Client: The target is an HTH arsR-type domain-containing protein from Candidatus Pacearchaeota.

Target sequence: MKNDNEMNKSLFLEQLGDTPQLRVLDFLIDNHFFDFPITAIAKGSFVSYNSLRKFFPSMINSGVVAITRRIGKSDYYRLNINHLFVKNLMRLDWSLALSGGKNNSTDEIPVLA

Starting minibinder: QSSKEIRRAILPALGAIIIAYLNARQEFDASSSPAKKAEIRELLDELEDLVDALIDLLEEERRNQ

A model of the two together, with the target as the first chain:
């Protein structure tokens, strides 16, 4: 399964399970450099706004998701990469990409090097 | 058991544990009892440790390929 360039179905969801919470985490992990208003998170994760509202406040309260800024009446959110649980999720995402033969995952290894 | 069979068992378990963690966070927010919050905190710590240990195992299995 060496995906060349084609956007695979997310290995995160295929291997861990396809639930609304995991869809949101998958979206935020894939886009961890950017922040988004809640409506964009719902749209990008393919989770209805109604469903997202049920669990998203807890992600904020726990520190898994951080409020980054306010533009007008909208708050913007981003994955909190300093949270221990989030670090493990990103580590797991890397592990899946390396084992699954996902192309281009190494472009996201920071950094570093 | 092959490394592939181990991965096939571990990954769905990790998914379930991650969801259990998120559900426990919701329960933590909903509880007003300090004793209940302390119990949930212990569960959260255990779930975090389990996630870390299972990821370690996945990484070790990959290295042994």
């Amino acid at each position: 399964m060496k995906n060349d360039n084609e956007m695979n179905k997310s290995l995160f969801l295929e291997q861990l399970g396809d639930t609304p919470q995991l869809r949101v985490l998958d979206f935020l992990i894939d886009n961890h450099f950017f922040d988004f208003p809640i409506t964009a998170i719902a749209k990008g994760s393919f989770v209805s706004y109604n469903s997202l509202r049920k669990f998203f406040p807890s992600m904020i309260n726990s520190g898994v998701v951080a409020i980054t800024r306010r533009i007008g009446k909208s708050d913007y959110y981003r994955l909190n990469i300093n949270h221990l649980f989030v670090k493990n999720l990103m580590r797991l995402d890397w592990s899946l990409a390396l084992s699954g033969g996902k192309n281009n995952s190494t472009d996201e290894i920071p950094v570093l090097a | 058991q092959s490394s592939k069979e181990i991965r096939r068992a571990i990954l769905p378990a990790l998914g379930a544990i991650i969801i259990a963690y998120l559900n426990a966070r919701q329960e933590f927010d909903a509880s007003s009892s300090p004793a209940k919050k302390a119990e949930i905190r212990e569960l959260l710590d255990e779930l975090e440790d389990l996630v870390d240990a299972l990821i370690d195992l996945l990484e070790e299995e990959r290295r042994n390929q």

Consultant: Every structure here, and every verdict on binding, comes from computation rather than measurement.

Client: Would V51L+I55K+E59Y be expected to hurt how this binder sticks to the target?

Consultant: Yes, it's predicted to hurt badly. In the starting binder's second helix, V51 meets target N88, I55 lies against target N88, R91 and L92, and E59 forms a salt bridge with R91. The variant cannot be placed reliably. Removing an acid and adding a positive charge near that arginine may be responsible.

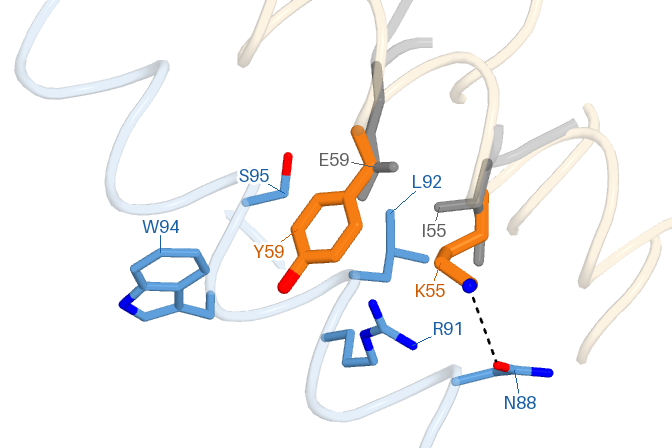
I55K and E59Y near target N88, R91 and L92, with old side chains gray, new ones orange and target residues blue. In every panel, a dashed line is a polar contact in that particular model; only those that persist from model to model count as bonds in the text.

Client: Is L11A+V51F+I55L predicted to gain or lose affinity?

Consultant: It's expected to gain. F51 reaches target F85 and L92 as well as N88, plausibly burying more hydrophobic surface. L55 preserves the isoleucine's contacts, while A11, in the first helix, keeps target Q15 but releases L96. No mutation can be credited alone, but together they make the best design so far.

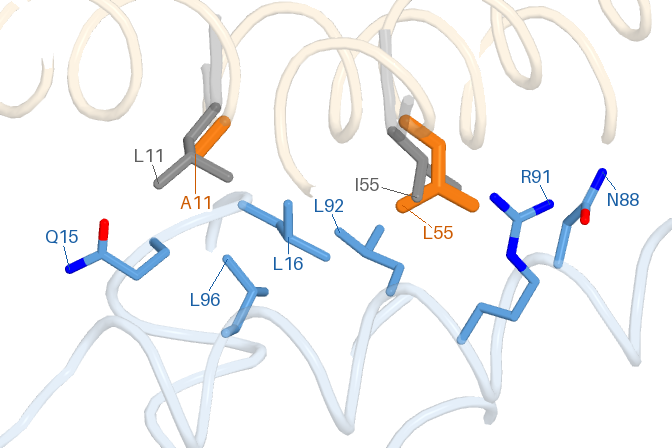
I55L and L11A with target Q15, N88, R91, L92 and L96.

Client: Is L14H+L58I predicted to bind more weakly than that, or more strongly?

Consultant: Much more weakly, by prediction. H14 still meets target L92, but a polar ring probably suits that greasy neighbor less than leucine does. Binder position 58 stays peripheral, and binder D52 trades its salt bridge to target R91 for a hydrogen bond to N88.

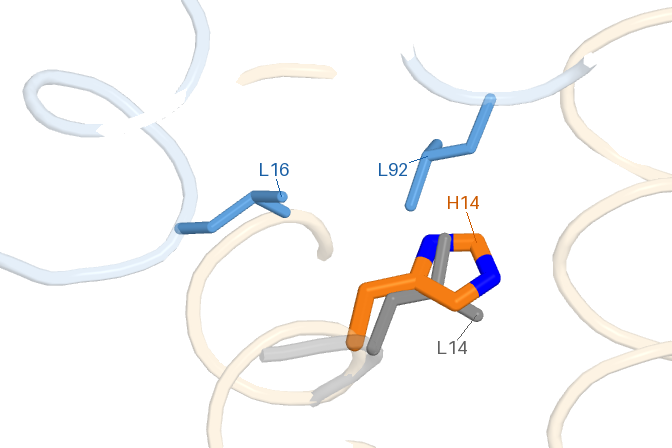
L14H beside target L16 and L92.

Client: If the binder carried D29G+F51Y, would predicted binding get stronger?

Consultant: No, it's predicted to weaken sharply. Glycine gives up D29's contacts with target S58 and N61, including a hydrogen bond, and may loosen the helix. Y51 hydrogen-bonds to the target backbone at N88 and L89 but loses F85, perhaps a poor exchange in a hydrophobic patch.

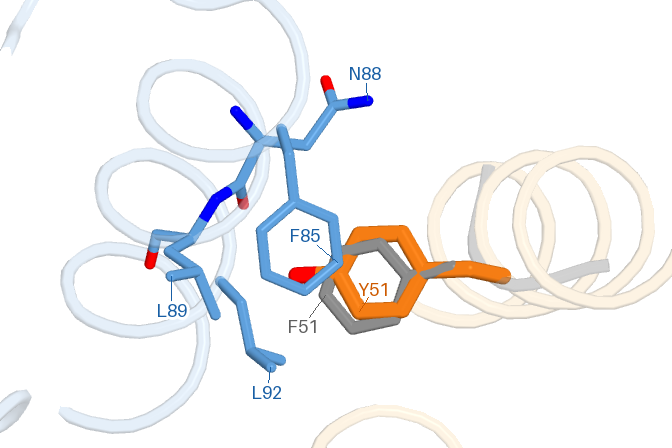
F51Y among target F85, N88, L89 and L92.

Client: Would L14F+Q26F hurt modelled binding?

Consultant: Yes, severely, according to the prediction. Binder Q26 hydrogen-bonds to the backbone of target K54 and rests against F55 and S58, whereas phenylalanine only skims K54 and S58. F14 retains target L92 without adding partners. Either ring may be too bulky.

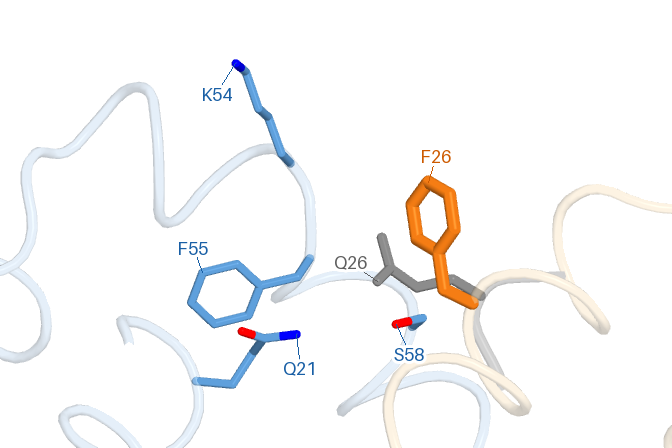
Q26F near target K54, F55 and S58.

Client: Is L14A+Y21W+E48P expected to gain or lose affinity?

Consultant: It's predicted to lose. W21 adds target S62 and V64 to the tyrosine's contact with F85, and P48 also settles against F85. However, A14 nearly lets go of target L92, and proline can strain a helix, which may outweigh those additions.

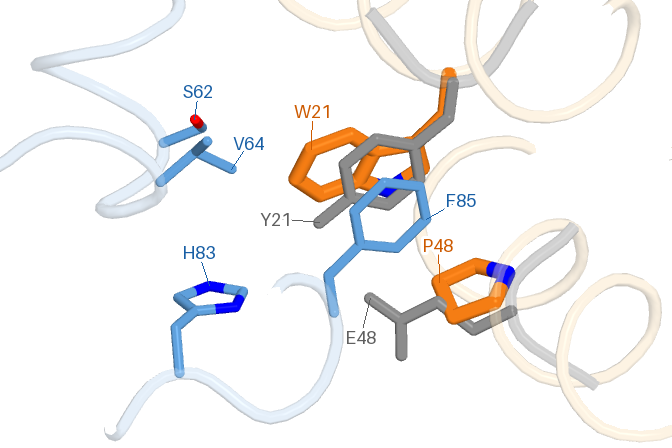
Y21W and E48P with target S62, V64, H83 and F85.

Client: Is R25L+Q26V predicted to bind more weakly or more strongly?

Consultant: More strongly, as modelled. L25 keeps the arginine's contact with target S62, and V26 stays against target F55 despite losing the hydrogen bond to K54. Compact nonpolar groups may be easier to bury here. Binder E48 also picks up target L84 and the F85 backbone. This becomes the best design so far.

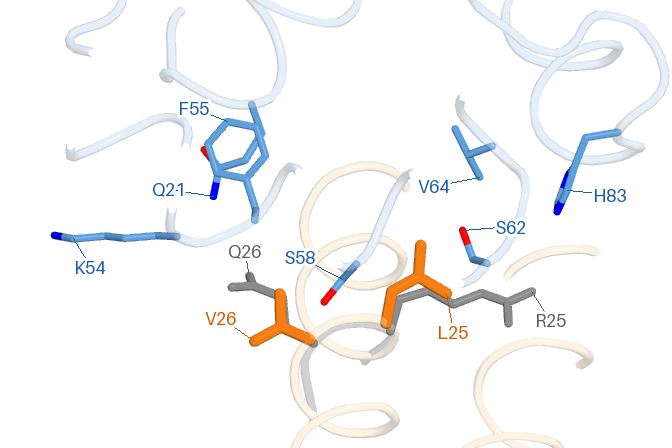
Q26V and R25L near target K54, F55, S58 and S62.

Client: With F51R+E59Q, would computed binding get stronger?

Consultant: No, it's expected to be far weaker. Binder F51 touches target F85, N88, L89 and L92, while arginine keeps only N88 and brings charge to a largely oily patch. Q59 reduces the salt bridge with target R91 to a hydrogen bond.

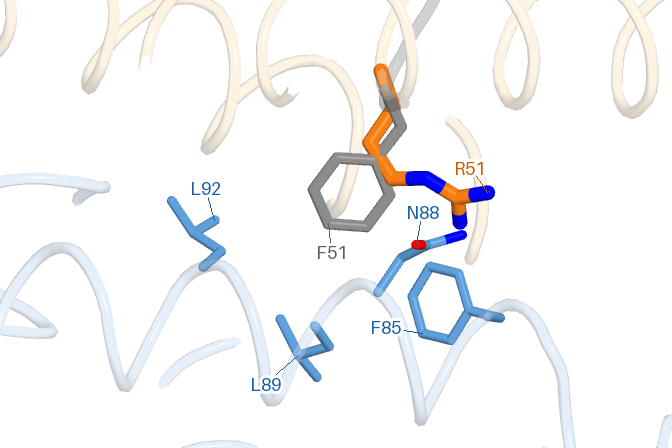
F51R facing target F85, N88, L89 and L92.

Client: Would L25A+D29E hurt?

Consultant: Yes, a large loss is predicted. Alanine hardly reaches target S62. The longer E29 still hydrogen-bonds to target N61 but no longer to S58, and binder I18 and E48 lose contacts with target F85. Aspartate's shorter reach may fit better.

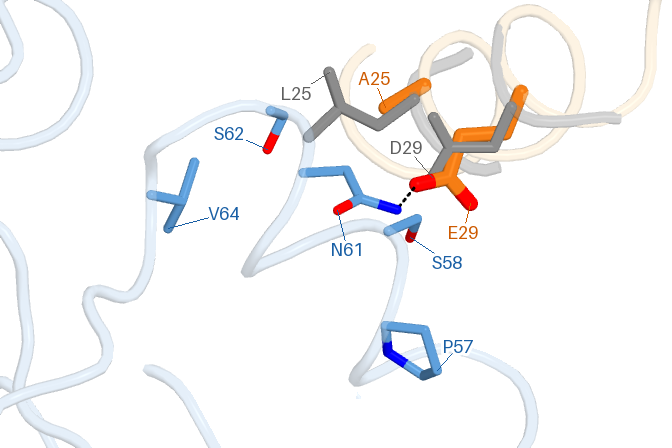
D29E and L25A near target S58, N61 and S62.

Client: Is P12E+L25S+V26F predicted to gain or lose affinity?

Consultant: It's expected to lose. S25 only grazes target S62, and F26 leaves target F55 for S58, while binder position 12 remains marginal. Both variants with F26 lack the F55 contact, suggesting the ring fits poorly.

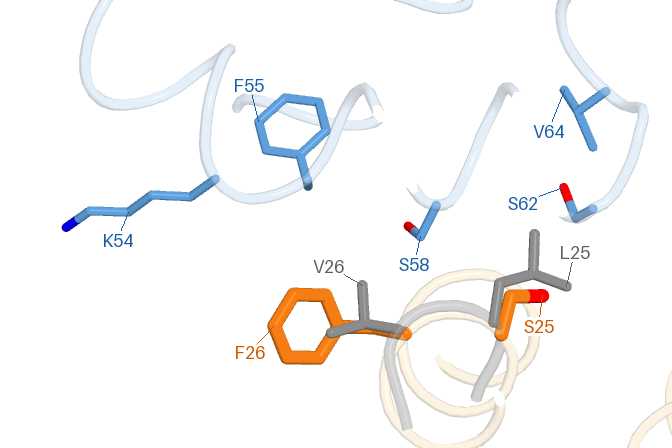
V26F and L25S near target F55, S58 and S62.

Client: Would P12I+I19V be weaker or stronger in the predictions?

Consultant: It's predicted to be stronger, making it the best design so far. I12 just brushes target Q15, and V19 keeps target L22 but drops T19. Binder N23 gains a hydrogen bond to target Q21, while binder E48 loses its contacts. That hardly explains the gain, though replacing proline may steady the first helix.

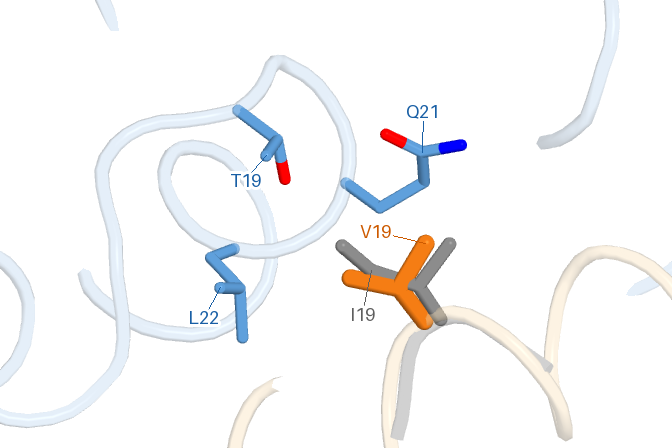
I19V beside target T19, Q21 and L22.

Client: If the binder carried K4L+L25I, would modelled binding get stronger?

Consultant: No, it's expected to stay about the same. Binder position 4 has no lasting target contact either way. I25 adds target S58 and M59 to S62, without a predicted benefit, so the mutations are left behind.

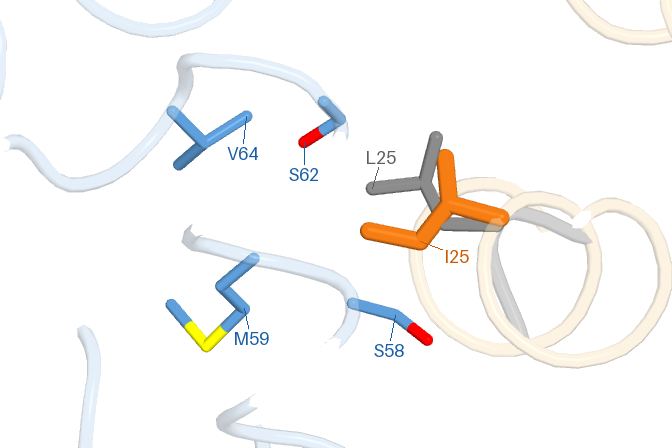
L25I with target S58, M59 and S62.

Client: Would V19Q+L22N hurt?

Consultant: Yes, it's predicted to hurt a lot. Q19 swaps contact with target L22 for a hydrogen bond to T19, and N22 keeps target Q21 but loses target L25. Polar amides seem poor substitutes against those two leucines.

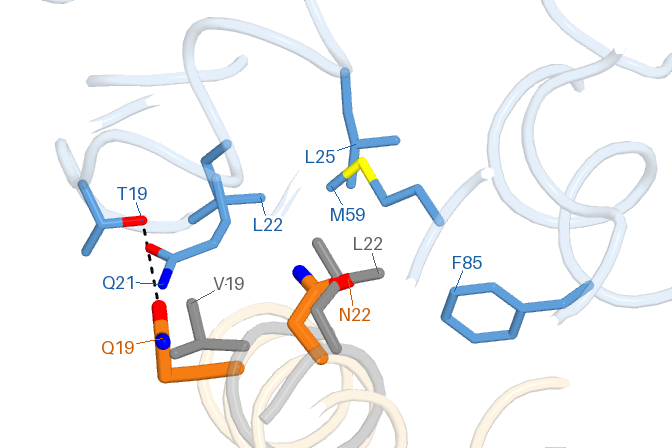
L22N and V19Q near target T19, Q21, L22 and L25.

Client: Is G15V+D29Y expected to gain or lose affinity?

Consultant: It's predicted to lose heavily, and no dependable bound arrangement emerges. Binder G15 lies near target L16 and L22, where valine may not fit. Tyrosine also replaces the aspartate that hydrogen-bonds to target S58 and N61.

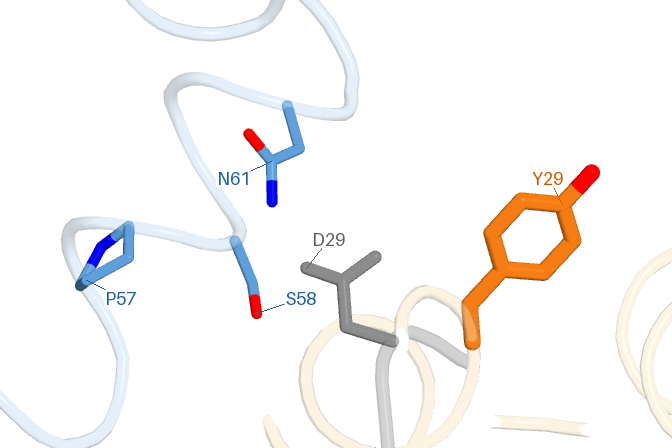
D29Y near target P57, S58 and N61, with the variant overlaid on the earlier design's pose.

Client: Is L25N+D52E predicted to be weaker or stronger?

Consultant: Probably neither, so it isn't kept. N25 still meets target S62, suggesting this position need not be hydrophobic. E52 loses the salt bridge to target R91 and only skims N88. Binder D56 and E59 also pair with R91, which may cushion the loss.

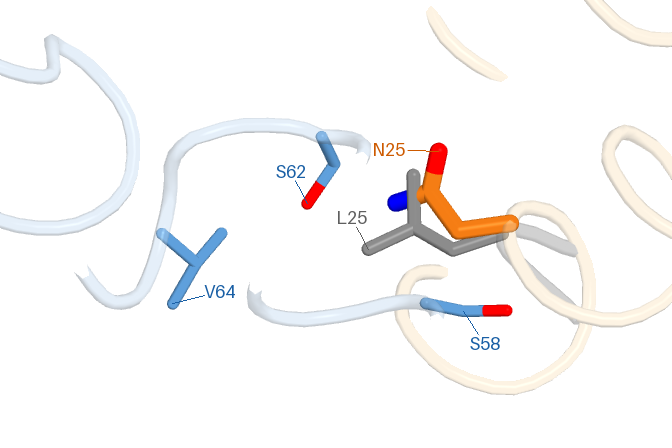
L25N near target S58, S62 and V64.

Client: With I12T+L25I, would predicted binding get stronger?

Consultant: No, it's expected to stay level. T12, like isoleucine, just brushes target Q15. I25 again spreads onto target S58 and M59 without a predicted gain, so neither carries forward.

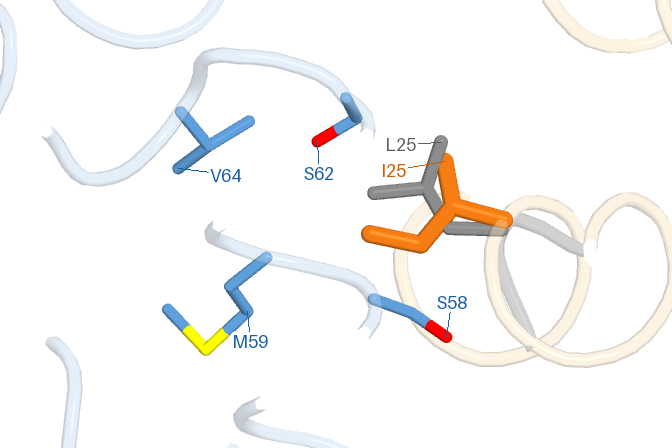
L25I alongside target S58, M59, S62 and V64.

Client: Would G15Y+Y21K+F51V hurt?

Consultant: Yes, drastically, by prediction, and the variant's position on the target is uncertain. Binder Y21 and F51 both rest against target F85, and both rings are removed. Tyrosine at binder position 15 may also crowd target L16.

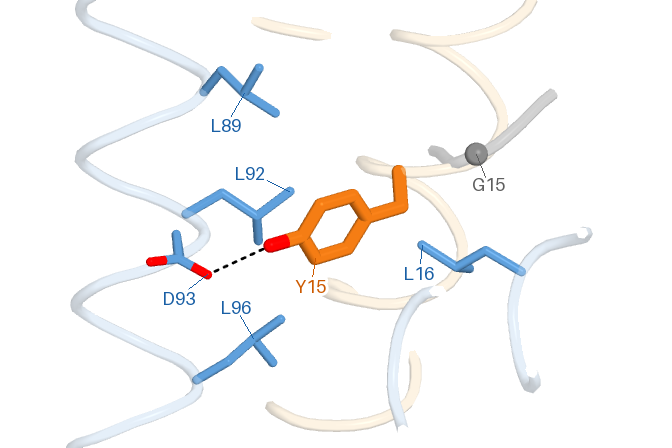
G15Y near target L16, L89, L92 and L96.

Client: Is R7K+I12V predicted to gain or lose affinity?

Consultant: Likely neither, so the best design so far stays. Binder R7's faint touch on target S99 disappears with lysine, and V12 only grazes target Q15 and L16. Both positions appear peripheral.

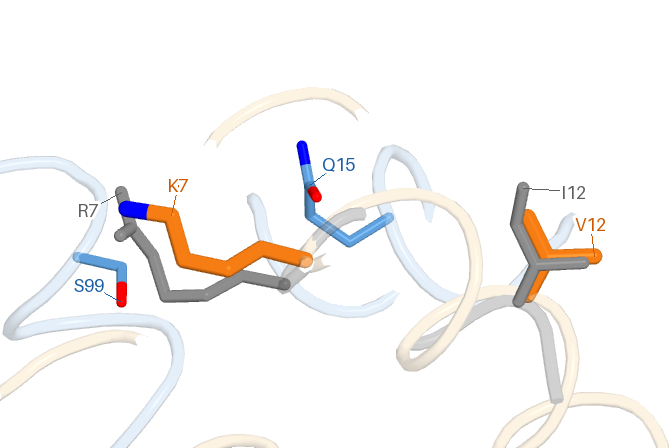
I12V and R7K near target Q15 and S99.

Client: Which design is best overall?

Consultant: The one carrying L11A+P12I+I19V+R25L+Q26V+V51F+I55L. It has a confidently modelled interface and is predicted to bind far better than the start.

Final sequence: QSSKEIRRAIAIALGAIIVAYLNALVEFDASSSPAKKAEIRELLDELEDLFDALLDLLEEERRNQ

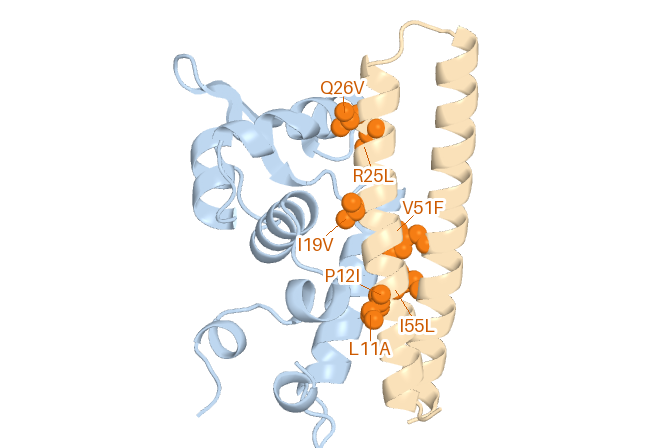
The final complex, target pale blue and binder pale orange, with side chains that differ from the start as orange spheres.

Client: What does this target want from a binder?

Consultant: The predictions favor hydrophobic cover for target F85, L89 and L92, supplied by binder L14, I18, Y21, F51 and L55. They also favor nonpolar side chains at binder 19 and 22 against target L22 and L25, and a compact one at binder 26 against target F55.

Around that core, they favor binder D29 for hydrogen bonds to target S58 and N61, and acids facing target R91, though binder D52's bridge looks dispensable. Binder 25 accepts leucine, isoleucine or asparagine, while binder 4, 7 and 12 look fairly tolerant.

Since mutations come in groups, the cautions are inferences. In the binder, the predictions favor avoiding bulk at 15, phenylalanine at 26, very small residues at 25, proline at 12, replacement of L14, D29 or F51, and polar groups against the target's leucines.